# Fitting a nanobody to a surface of mixed chemistry

How should a binder meet a surface where positive charges, greasy side chains and exposed backbone lie close together? Each calls for a different partner, and any polar group that gives up water needs something in return. This is the problem posed by a site on our target, the protein with UniProt accession Q08BA6.

Target sequence: ESEYEERRDAEARRVKSGIKQASIFTLEECARIEAKIDEVVAKADKGLYREHTVDRAPLRNKYFFGEGYTYGAQLEKRGPGQERLYSKGEVDDIPDWVHELVIDRLVTHGVIPEGFVNSAVINDYQPGGCIVSHVDPIHIFERPIVSVSFFSDSALCFGCKFLFKPIRVSEPVLHLPVRRGSVTVLSGYAADDITHCIRPQDIKERRAVIILRKTRADAPRLDS

Starting nanobody: EVQLVESGGGLVKPGGSLRLSCAASGFTFSEYAAAWFRQAPGKEREFVSAIWSGGSTTYADSVKGRFTISRDNAKNSLYLQMNSLRAEDTAVYYCAADHWVDYGSLPSEYDYWGQGTLVTVSS

The predicted pose of the binder on its target:
Amino acid sequence: ESEYEERRDAEARRVKSGIKQASIFTLEECARIEAKIDEVVAKADKGLYREHTVDRAPLRNKYFFGEGYTYGAQLEKRGPGQERLYSKGEVDDIPDWVHELVIDRLVTHGVIPEGFVNSAVINDYQPGGCIVSHVDPIHIFERPIVSVSFFSDSALCFGCKFLFKPIRVSEPVLHLPVRRGSVTVLSGYAADDITHCIRPQDIKERRAVIILRKTRADAPRLDS
Amino acid sequence: EVQLVESGGGLVKPGGSLRLSCAASGFTFSEYAAAWFRQAPGKEREFVSAIWSGGSTTYADSVKGRFTISRDNAKNSLYLQMNSLRAEDTAVYYCAADHWVDYGSLPSEYDYWGQGTLVTVSS
Repeated sequence: ESEYEERRDAEARRVKSGIKQASIFTLEECARIEAKIDEVVAKADKGLYREHTVDRAPLRNKYFFGEGYTYGAQLEKRGPGQERLYSKGEVDDIPDWVHELVIDRLVTHGVIPEGFVNSAVINDYQPGGCIVSHVDPIHIFERPIVSVSFFSDSALCFGCKFLFKPIRVSEPVLHLPVRRGSVTVLSGYAADDITHCIRPQDIKERRAVIILRKTRADAPRLDS
Repeated sequence: EVQLVESGGGLVKPGGSLRLSCAASGFTFSEYAAAWFRQAPGKEREFVSAIWSGGSTTYADSVKGRFTISRDNAKNSLYLQMNSLRAEDTAVYYCAADHWVDYGSLPSEYDYWGQGTLVTVSS
């Protein structure tokens, strides 16, 4: 009883110690970036990106830029912990607008150093979409993991277990709001030692996130 | 050199309305999260409402439906429209701002504070 509550509170504090959030992107900047995200979606719907740039799932699409890795069905074939970077040129480059409108702003505000980012992913959710509990692959990506939220507010949940048929999600250790125009920076325990997810009930309206990462120099690649 | 200056406080009868303003200077207000807090005599400072740079807002349960936070970035100003005022809304109201804000409801999340404006709700 008391021992369980103390352990849970202690874990929540450990998770929180690895999280920073910042308000940075203005209403006008959000609107501009959201229009660019819509352009990405439209281009993908016309089949104009490389095959591994686009990963489609019910109520959630992912768009990998700069670097991509085995995900979804490709990851299932390889098994957990066996993620590999696709060969150079298998995903489209990070669009110029991501550098100009997102990455450069984060550098200016001291969130990340210049030249850090070589991977940008856009996750685009429809109402009721979700992402199951995971850890961003430690053998692929350096820390921190940086994300910026767009369109609508949601929450990032830590330490949940996903059950299916029907979808049920256990109570999180930490329920972290992620707000339009705000930046979330994950490092330490929050990035490495606990899973995170987005629950279907936390996507009430169209939401997107741009996730900015750096691949490790020793990250394994499919064609090596 | 960073300044936040509240105005618009005063005496109002229960059921009345009042609009608070907070003028910001010395920083790029449009990039910041901003919030209203209040402190009644003999009580701890409590969260009222917050607004983020992207337009997201939150409210304390005690004020939901009665208060509306807004911002005008062209005027570097934050507002709190208070309707259906009650005696328990009597407090000094403070404007606060910061970049590094997660939940928005904790005073420790904010580095910049105004001096406060008094709202008295009395018959």

Nothing here is measured: all structures and effects on binding are a model's predictions. Each trial edits the baseline, the best design so far. Numbering runs sequentially along each chain, without an antibody scheme. Residues belong to the binder unless marked as the target's, and CDR1 to CDR3 are its binding loops.

## Trial 1

Q: True or false: p.Ala50Thr + p.Asp102Met + p.Ser108Glu strengthens predicted binding.

A: False; it looks far weaker, and the start remains the baseline. Before the edits, Asp102 in CDR3 forms a salt bridge with target Lys16 and rests against target Gln21, while Ala50 (CDR2) and Ser108 (CDR3) make no lasting contact. The variant cannot be placed reliably, so no single edit takes the blame.

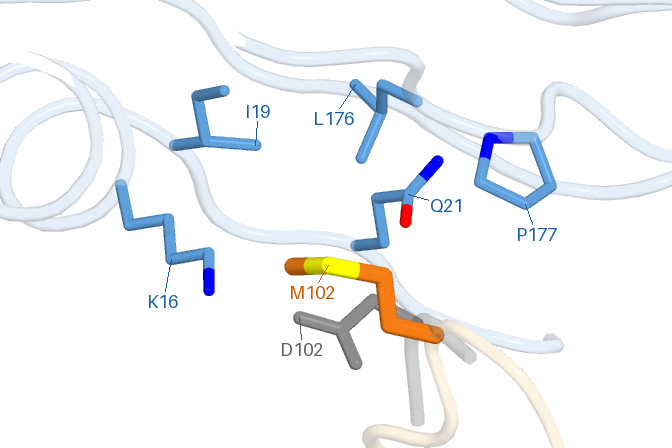
Edit p.Asp102Met, old side chain gray and new orange, with target Lys16, Ile19, Gln21, Leu176 and Pro177 in blue. In every panel, a dashed line is a polar contact in that particular model; the discussion ignores those that don't recur across predictions.

## Trial 2

Q: Does p.Thr58Asp + p.Asp102Gln raise, lower or preserve predicted binding?

A: It raises it, and both edits enter the baseline. In CDR2, Thr58 only grazes target Arg179, whereas Asp58 forms a salt bridge with it. Gln102 gives up the bridge to target Lys16 but lies against target Gln21 and Leu176. Either the new charge pair or a neutral side chain beside leucine could explain the gain.

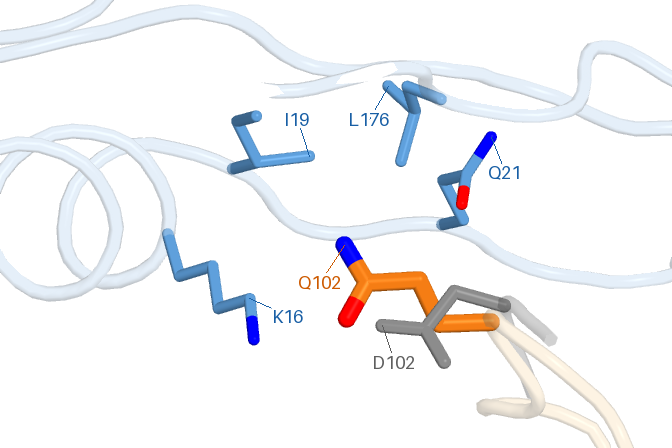
Edit p.Asp102Gln with target Lys16, Ile19, Gln21 and Leu176.

## Trial 3

Q: Could you say whether p.Asp58Thr + p.Gln102Asp + p.Ser108Glu is favourable for binding?

A: It is predicted to be highly unfavourable, so the baseline stays. Both recent edits are undone, and no dependable complex emerges. This is simply the starting design with Glu108, which suggests that glutamate is harmful in this setting, although Ser108 has no steady contact to lose.

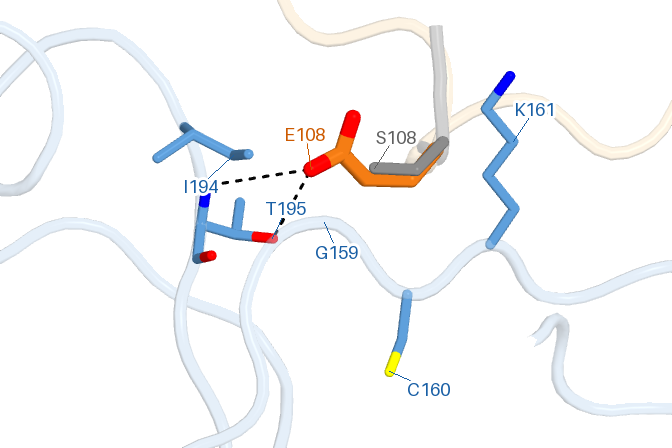
Edit p.Ser108Glu, the old binder overlaid on the new pose, with target Gly159, Cys160, Lys161, Ile194 and Thr195.

## Trial 4

Q: In your view, does p.Glu31Trp + p.Ala33Tyr + p.Trp100Leu make the binder stick better?

A: No, modelled binding is far worse, and the edits are dropped. In the baseline's CDR1, Glu31 pairs with target Arg105 and hydrogen-bonds to target His109, while the Ala33 backbone bonds to target Ser23. Trp100 in CDR3 covers target Lys20, Gln21 and Ala22. Lost charge, crowding or reduced coverage might each matter, but the new pose is too uncertain to tell.

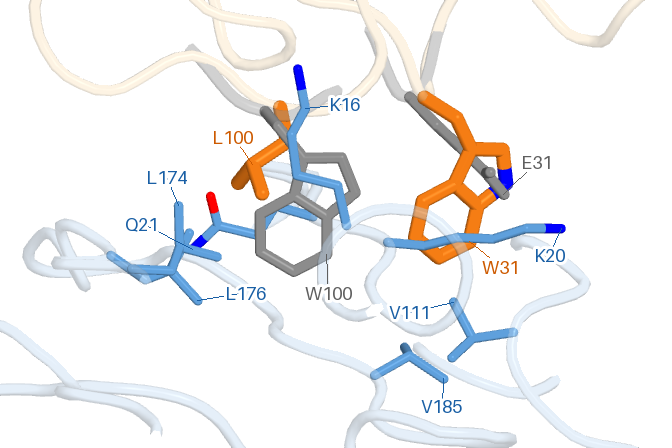
Edits p.Trp100Leu + p.Glu31Trp, the old binder overlaid on the new pose, with target residues including Lys20, Gln21 and Val111.

## Trial 5

Q: Would p.Asp58Thr + p.Gln102Thr make the binder better?

A: Probably not; predicted binding is about the same, and the baseline stands. The salt bridge to target Arg179 goes, as does the Val101 backbone bond to target Gln21. In apparent compensation, Thr102 hydrogen-bonds to target Gln21 and, through its backbone, to target Arg179.

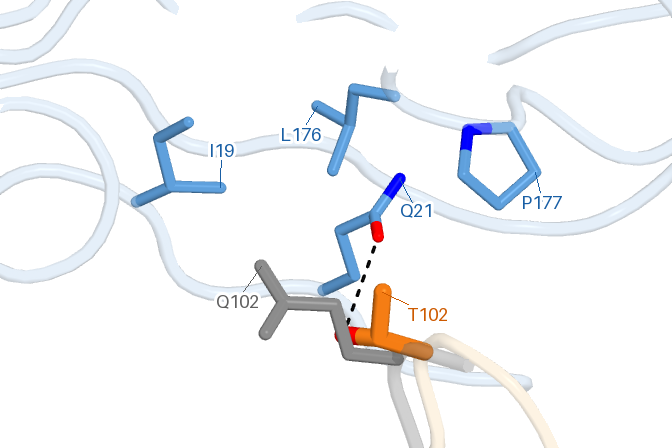
Edit p.Gln102Thr with target Ile19, Gln21, Leu176 and Pro177.

## Trial 6

Q: True or false: p.Tyr32Thr + p.Ser53Trp + p.Gly54Trp strengthens predicted binding.

A: False; it looks far weaker, and we keep the baseline. Tyr32 in CDR1 merely brushes target Ser23, but Ser53 and Gly54 in CDR2 hydrogen-bond to target Ser23, Ile24, Phe25, Leu27 and Arg180, largely through backbone. Such a close approach probably leaves no room for tryptophans, though the variant gives no trustworthy structure to check.

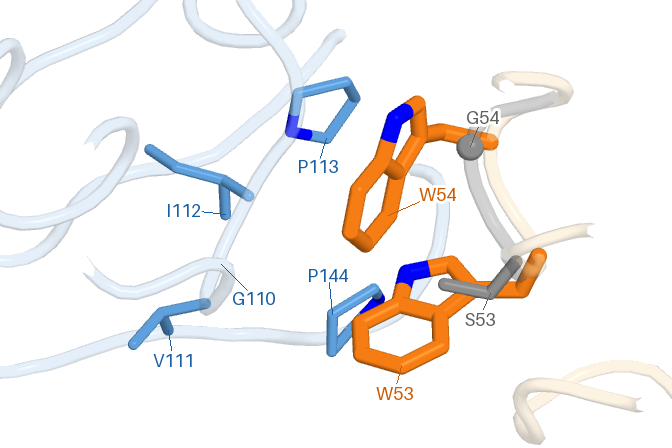
Edits p.Ser53Trp + p.Gly54Trp, the old binder overlaid on the new pose, with target Gly110 to Pro113 and Pro144.

## Trial 7

Q: Does p.Asp58Thr + p.Gln102Met + p.Ser108Glu raise, lower or preserve predicted binding?

A: It lowers it sharply, leaving the baseline unchanged. The edits remove the acid facing target Arg179 and replace the glutamine against target Gln21 and Leu176. The binder finds no convincing position, so there are no new contacts to explain the loss.

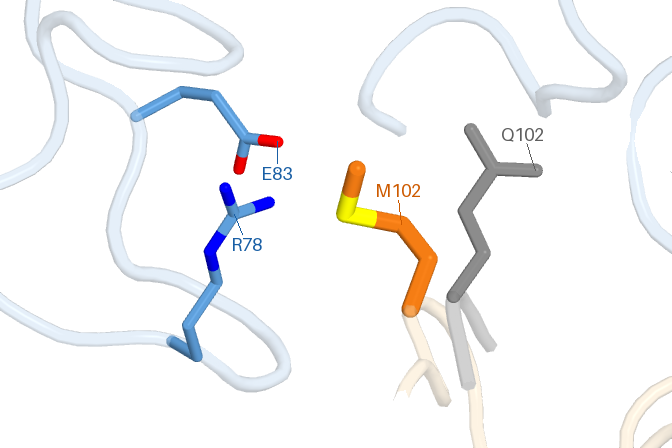
Edit p.Gln102Met, the old binder overlaid on the new pose, with target Arg78 and Glu83.

## Trial 8

Q: Could you say whether p.Asp58Thr + p.Gly104Asp + p.Ser108Glu is favourable for binding?

A: Yes, slightly favourable in the prediction, and this becomes the baseline. Gly104 in CDR3 has no steady partner, but Asp104 takes over the salt bridge to target Arg179 that position 58 surrenders, plausibly offsetting that loss. Trp52 gains packing against target Ser23 and Ser182, while CDR3 loses it at target Leu176 and Pro177. Glu108 makes no lasting contact and is tolerated here.

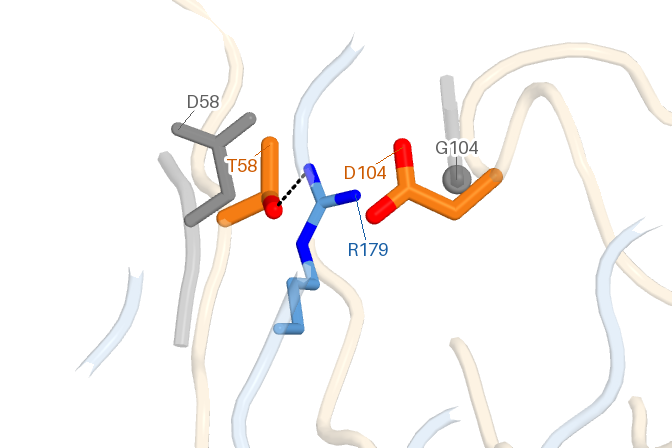
Edits p.Asp58Thr + p.Gly104Asp with target Arg179.

## Trial 9

Q: What do you think: does p.Phe27Arg + p.Asp104Gly make the binder stick better?

A: Yes, computed binding improves, and both edits carry forward. The bridge to target Arg179 disappears, while Gln102 gains a hydrogen bond to target Gln21 and again meets target Leu176. Neither Phe27 nor Arg27, in CDR1, steadily touches the target, so the contacts at the edited positions do not explain the gain.

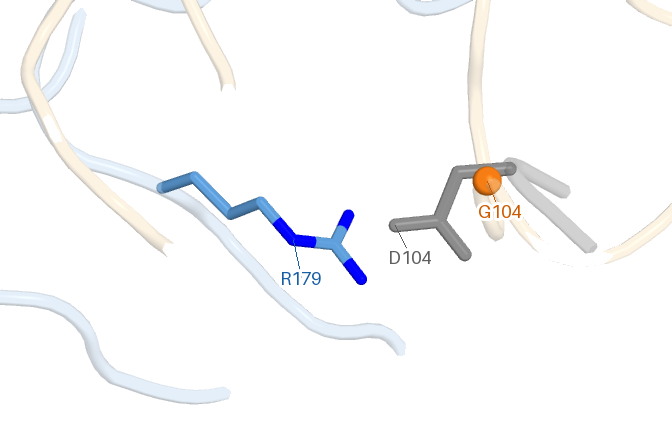
Edit p.Asp104Gly with target Arg179.

## Trial 10

Q: Would p.Ala50Thr + p.Ser53Thr + p.Gln102Met make the binder better?

A: Probably not; it is predicted to be slightly worse, so the baseline holds. Thr53 keeps serine's hydrogen bonds and adds packing against target Ser23 and Ile24. Met102 reaches target Ile19 but loses the hydrogen bond to target Gln21, and Thr50 has no steady partner. Elsewhere Glu31 loses its salt bridge to target Arg105, which may outweigh the added packing.

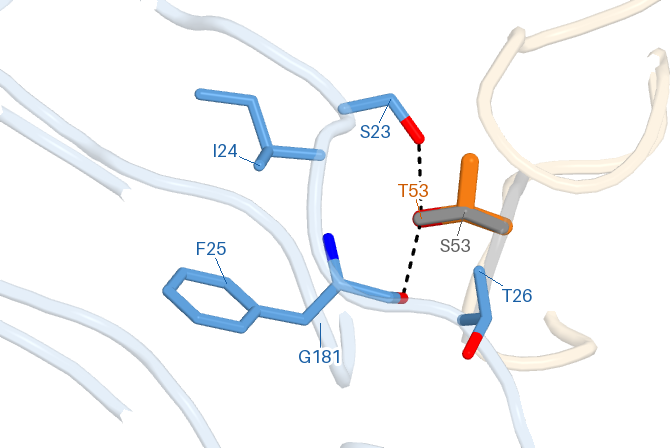
Edit p.Ser53Thr with target Ser23, Ile24, Phe25, Thr26 and Gly181.

## Trial 11

Q: True or false: p.Ala50Thr + p.Gln102Met strengthens predicted binding.

A: False; it is essentially unchanged, and neither edit is kept. Met102 touches target Ile19 and Gln21 and makes a backbone bond to target Arg179, but misses target Leu176. Thr50 again makes no lasting contact. Trial 10 differs only by Thr53, suggesting a small cost for its extra methyl group.

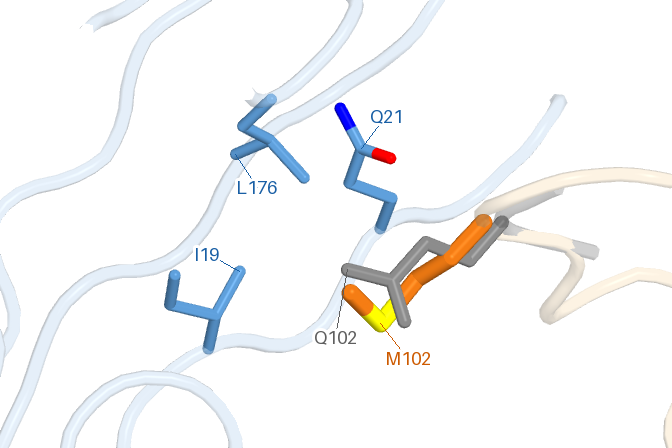
Edit p.Gln102Met with target Ile19, Gln21 and Leu176.

## Trial 12

Q: Does p.Arg27Phe + p.Val101Thr + p.Gln102Met raise, lower or preserve predicted binding?

A: It lowers it greatly, and the baseline stays. Beforehand, Val101 in CDR3 only skims target Gln21, Gln102 hydrogen-bonds to it, and Arg27 has no steady partner. Afterwards the placement is unreliable. Phe27, Met102 and Glu108 also coincide in trials 1 and 7, so Thr101 need not be responsible.

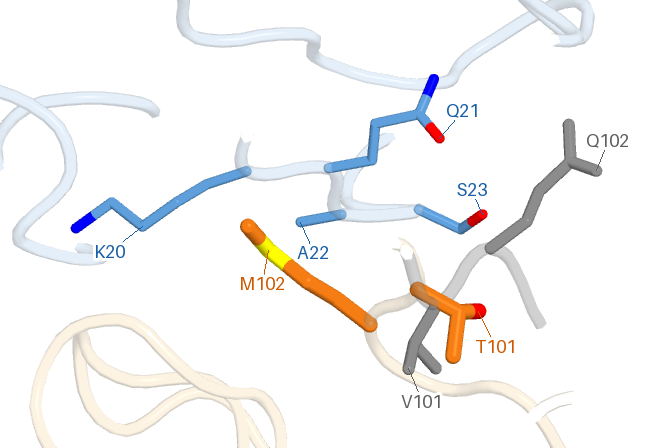
Edits p.Gln102Met + p.Val101Thr, the old binder overlaid on the new pose, with target Lys20, Gln21, Ala22 and Ser23.

## Trial 13

Q: Could you say whether p.Gln102Met is favourable for binding?

A: Yes, it is predicted to be favourable, and it joins the baseline. Methionine forfeits glutamine's hydrogen bond but spans target Ile19, Gln21 and Leu176, where a flexible nonpolar chain plausibly fits better. Trp100 gains contact with target Val111, and Val101 regains its backbone bond to target Gln21.

Trial 11 differs only by Thr50, which therefore seems to cancel the gain. Trial 7 differs only in having Phe27, so Arg27 appears to matter greatly here, perhaps through the shape of CDR1.

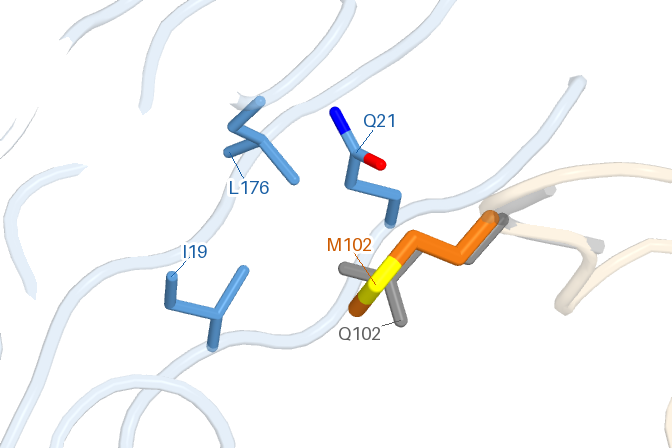
Edit p.Gln102Met with target Ile19, Gln21 and Leu176.

## Trial 14

Q: In your view, does p.Ala50Val + p.Ser105Tyr make the binder stick better?

A: No, expected binding is worse, and the edits are discarded. Neither position 50 in CDR2 nor 105 in CDR3 steadily contacts the target, before or after. Thr58 gains a hydrogen bond to target Arg179, but Ser56 stops packing there and Val101 loses its backbone bond to target Gln21. The added bulk may shift the loops.

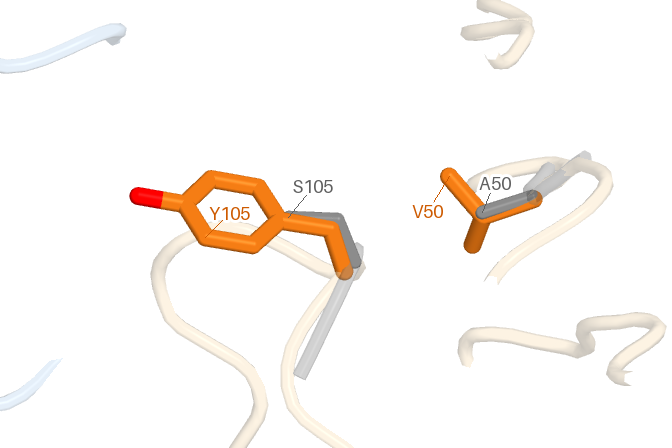
Edits p.Ala50Val + p.Ser105Tyr, with no target residue near enough to draw.

## What this target wants

The best design comes from trial 13. It carries p.Phe27Arg + p.Asp102Met + p.Ser108Glu and is predicted to be far better than the start, with a confidently modelled interface.

Final sequence: EVQLVESGGGLVKPGGSLRLSCAASGRTFSEYAAAWFRQAPGKEREFVSAIWSGGSTTYADSVKGRFTISRDNAKNSLYLQMNSLRAEDTAVYYCAADHWVMYGSLPEEYDYWGQGTLVTVSS

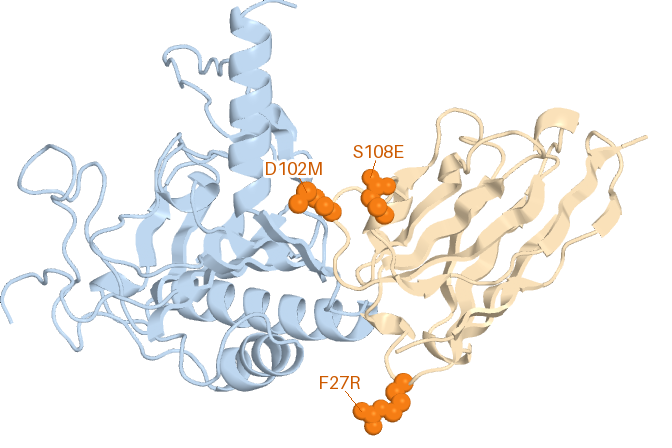
The whole final complex, target pale blue and binder pale orange, with side chains that differ from the start as orange spheres.

The predictions favour a binder that hydrogen-bonds along the target's stretch from Gln21 to Leu27, largely through the backbones of Glu31, Ala33, Ser53, His99 and Val101. Around this core, acidic Glu31 meets target Arg105 and His109, polar Ser56 bonds to target Asp153, and aromatic Trp52, Trp100 and Tyr103 cover target Arg179, Lys20 to Ala22, and Pro177 respectively. None of these positions is tested by a lone edit.

At position 102 the predictions favour an uncharged side chain against target Ile19, Gln21 and Leu176, with methionine doing best when Arg27 and Ala50 accompany it. Salt bridges to target Lys16 and Arg179 appear dispensable, and Glu108 shows no benefit of its own.

They also favour keeping positions 50, 53 and 54 small and avoiding the combination of bulky residues at 31 and 33 with a smaller one at 100, although much of that evidence comes from grouped edits.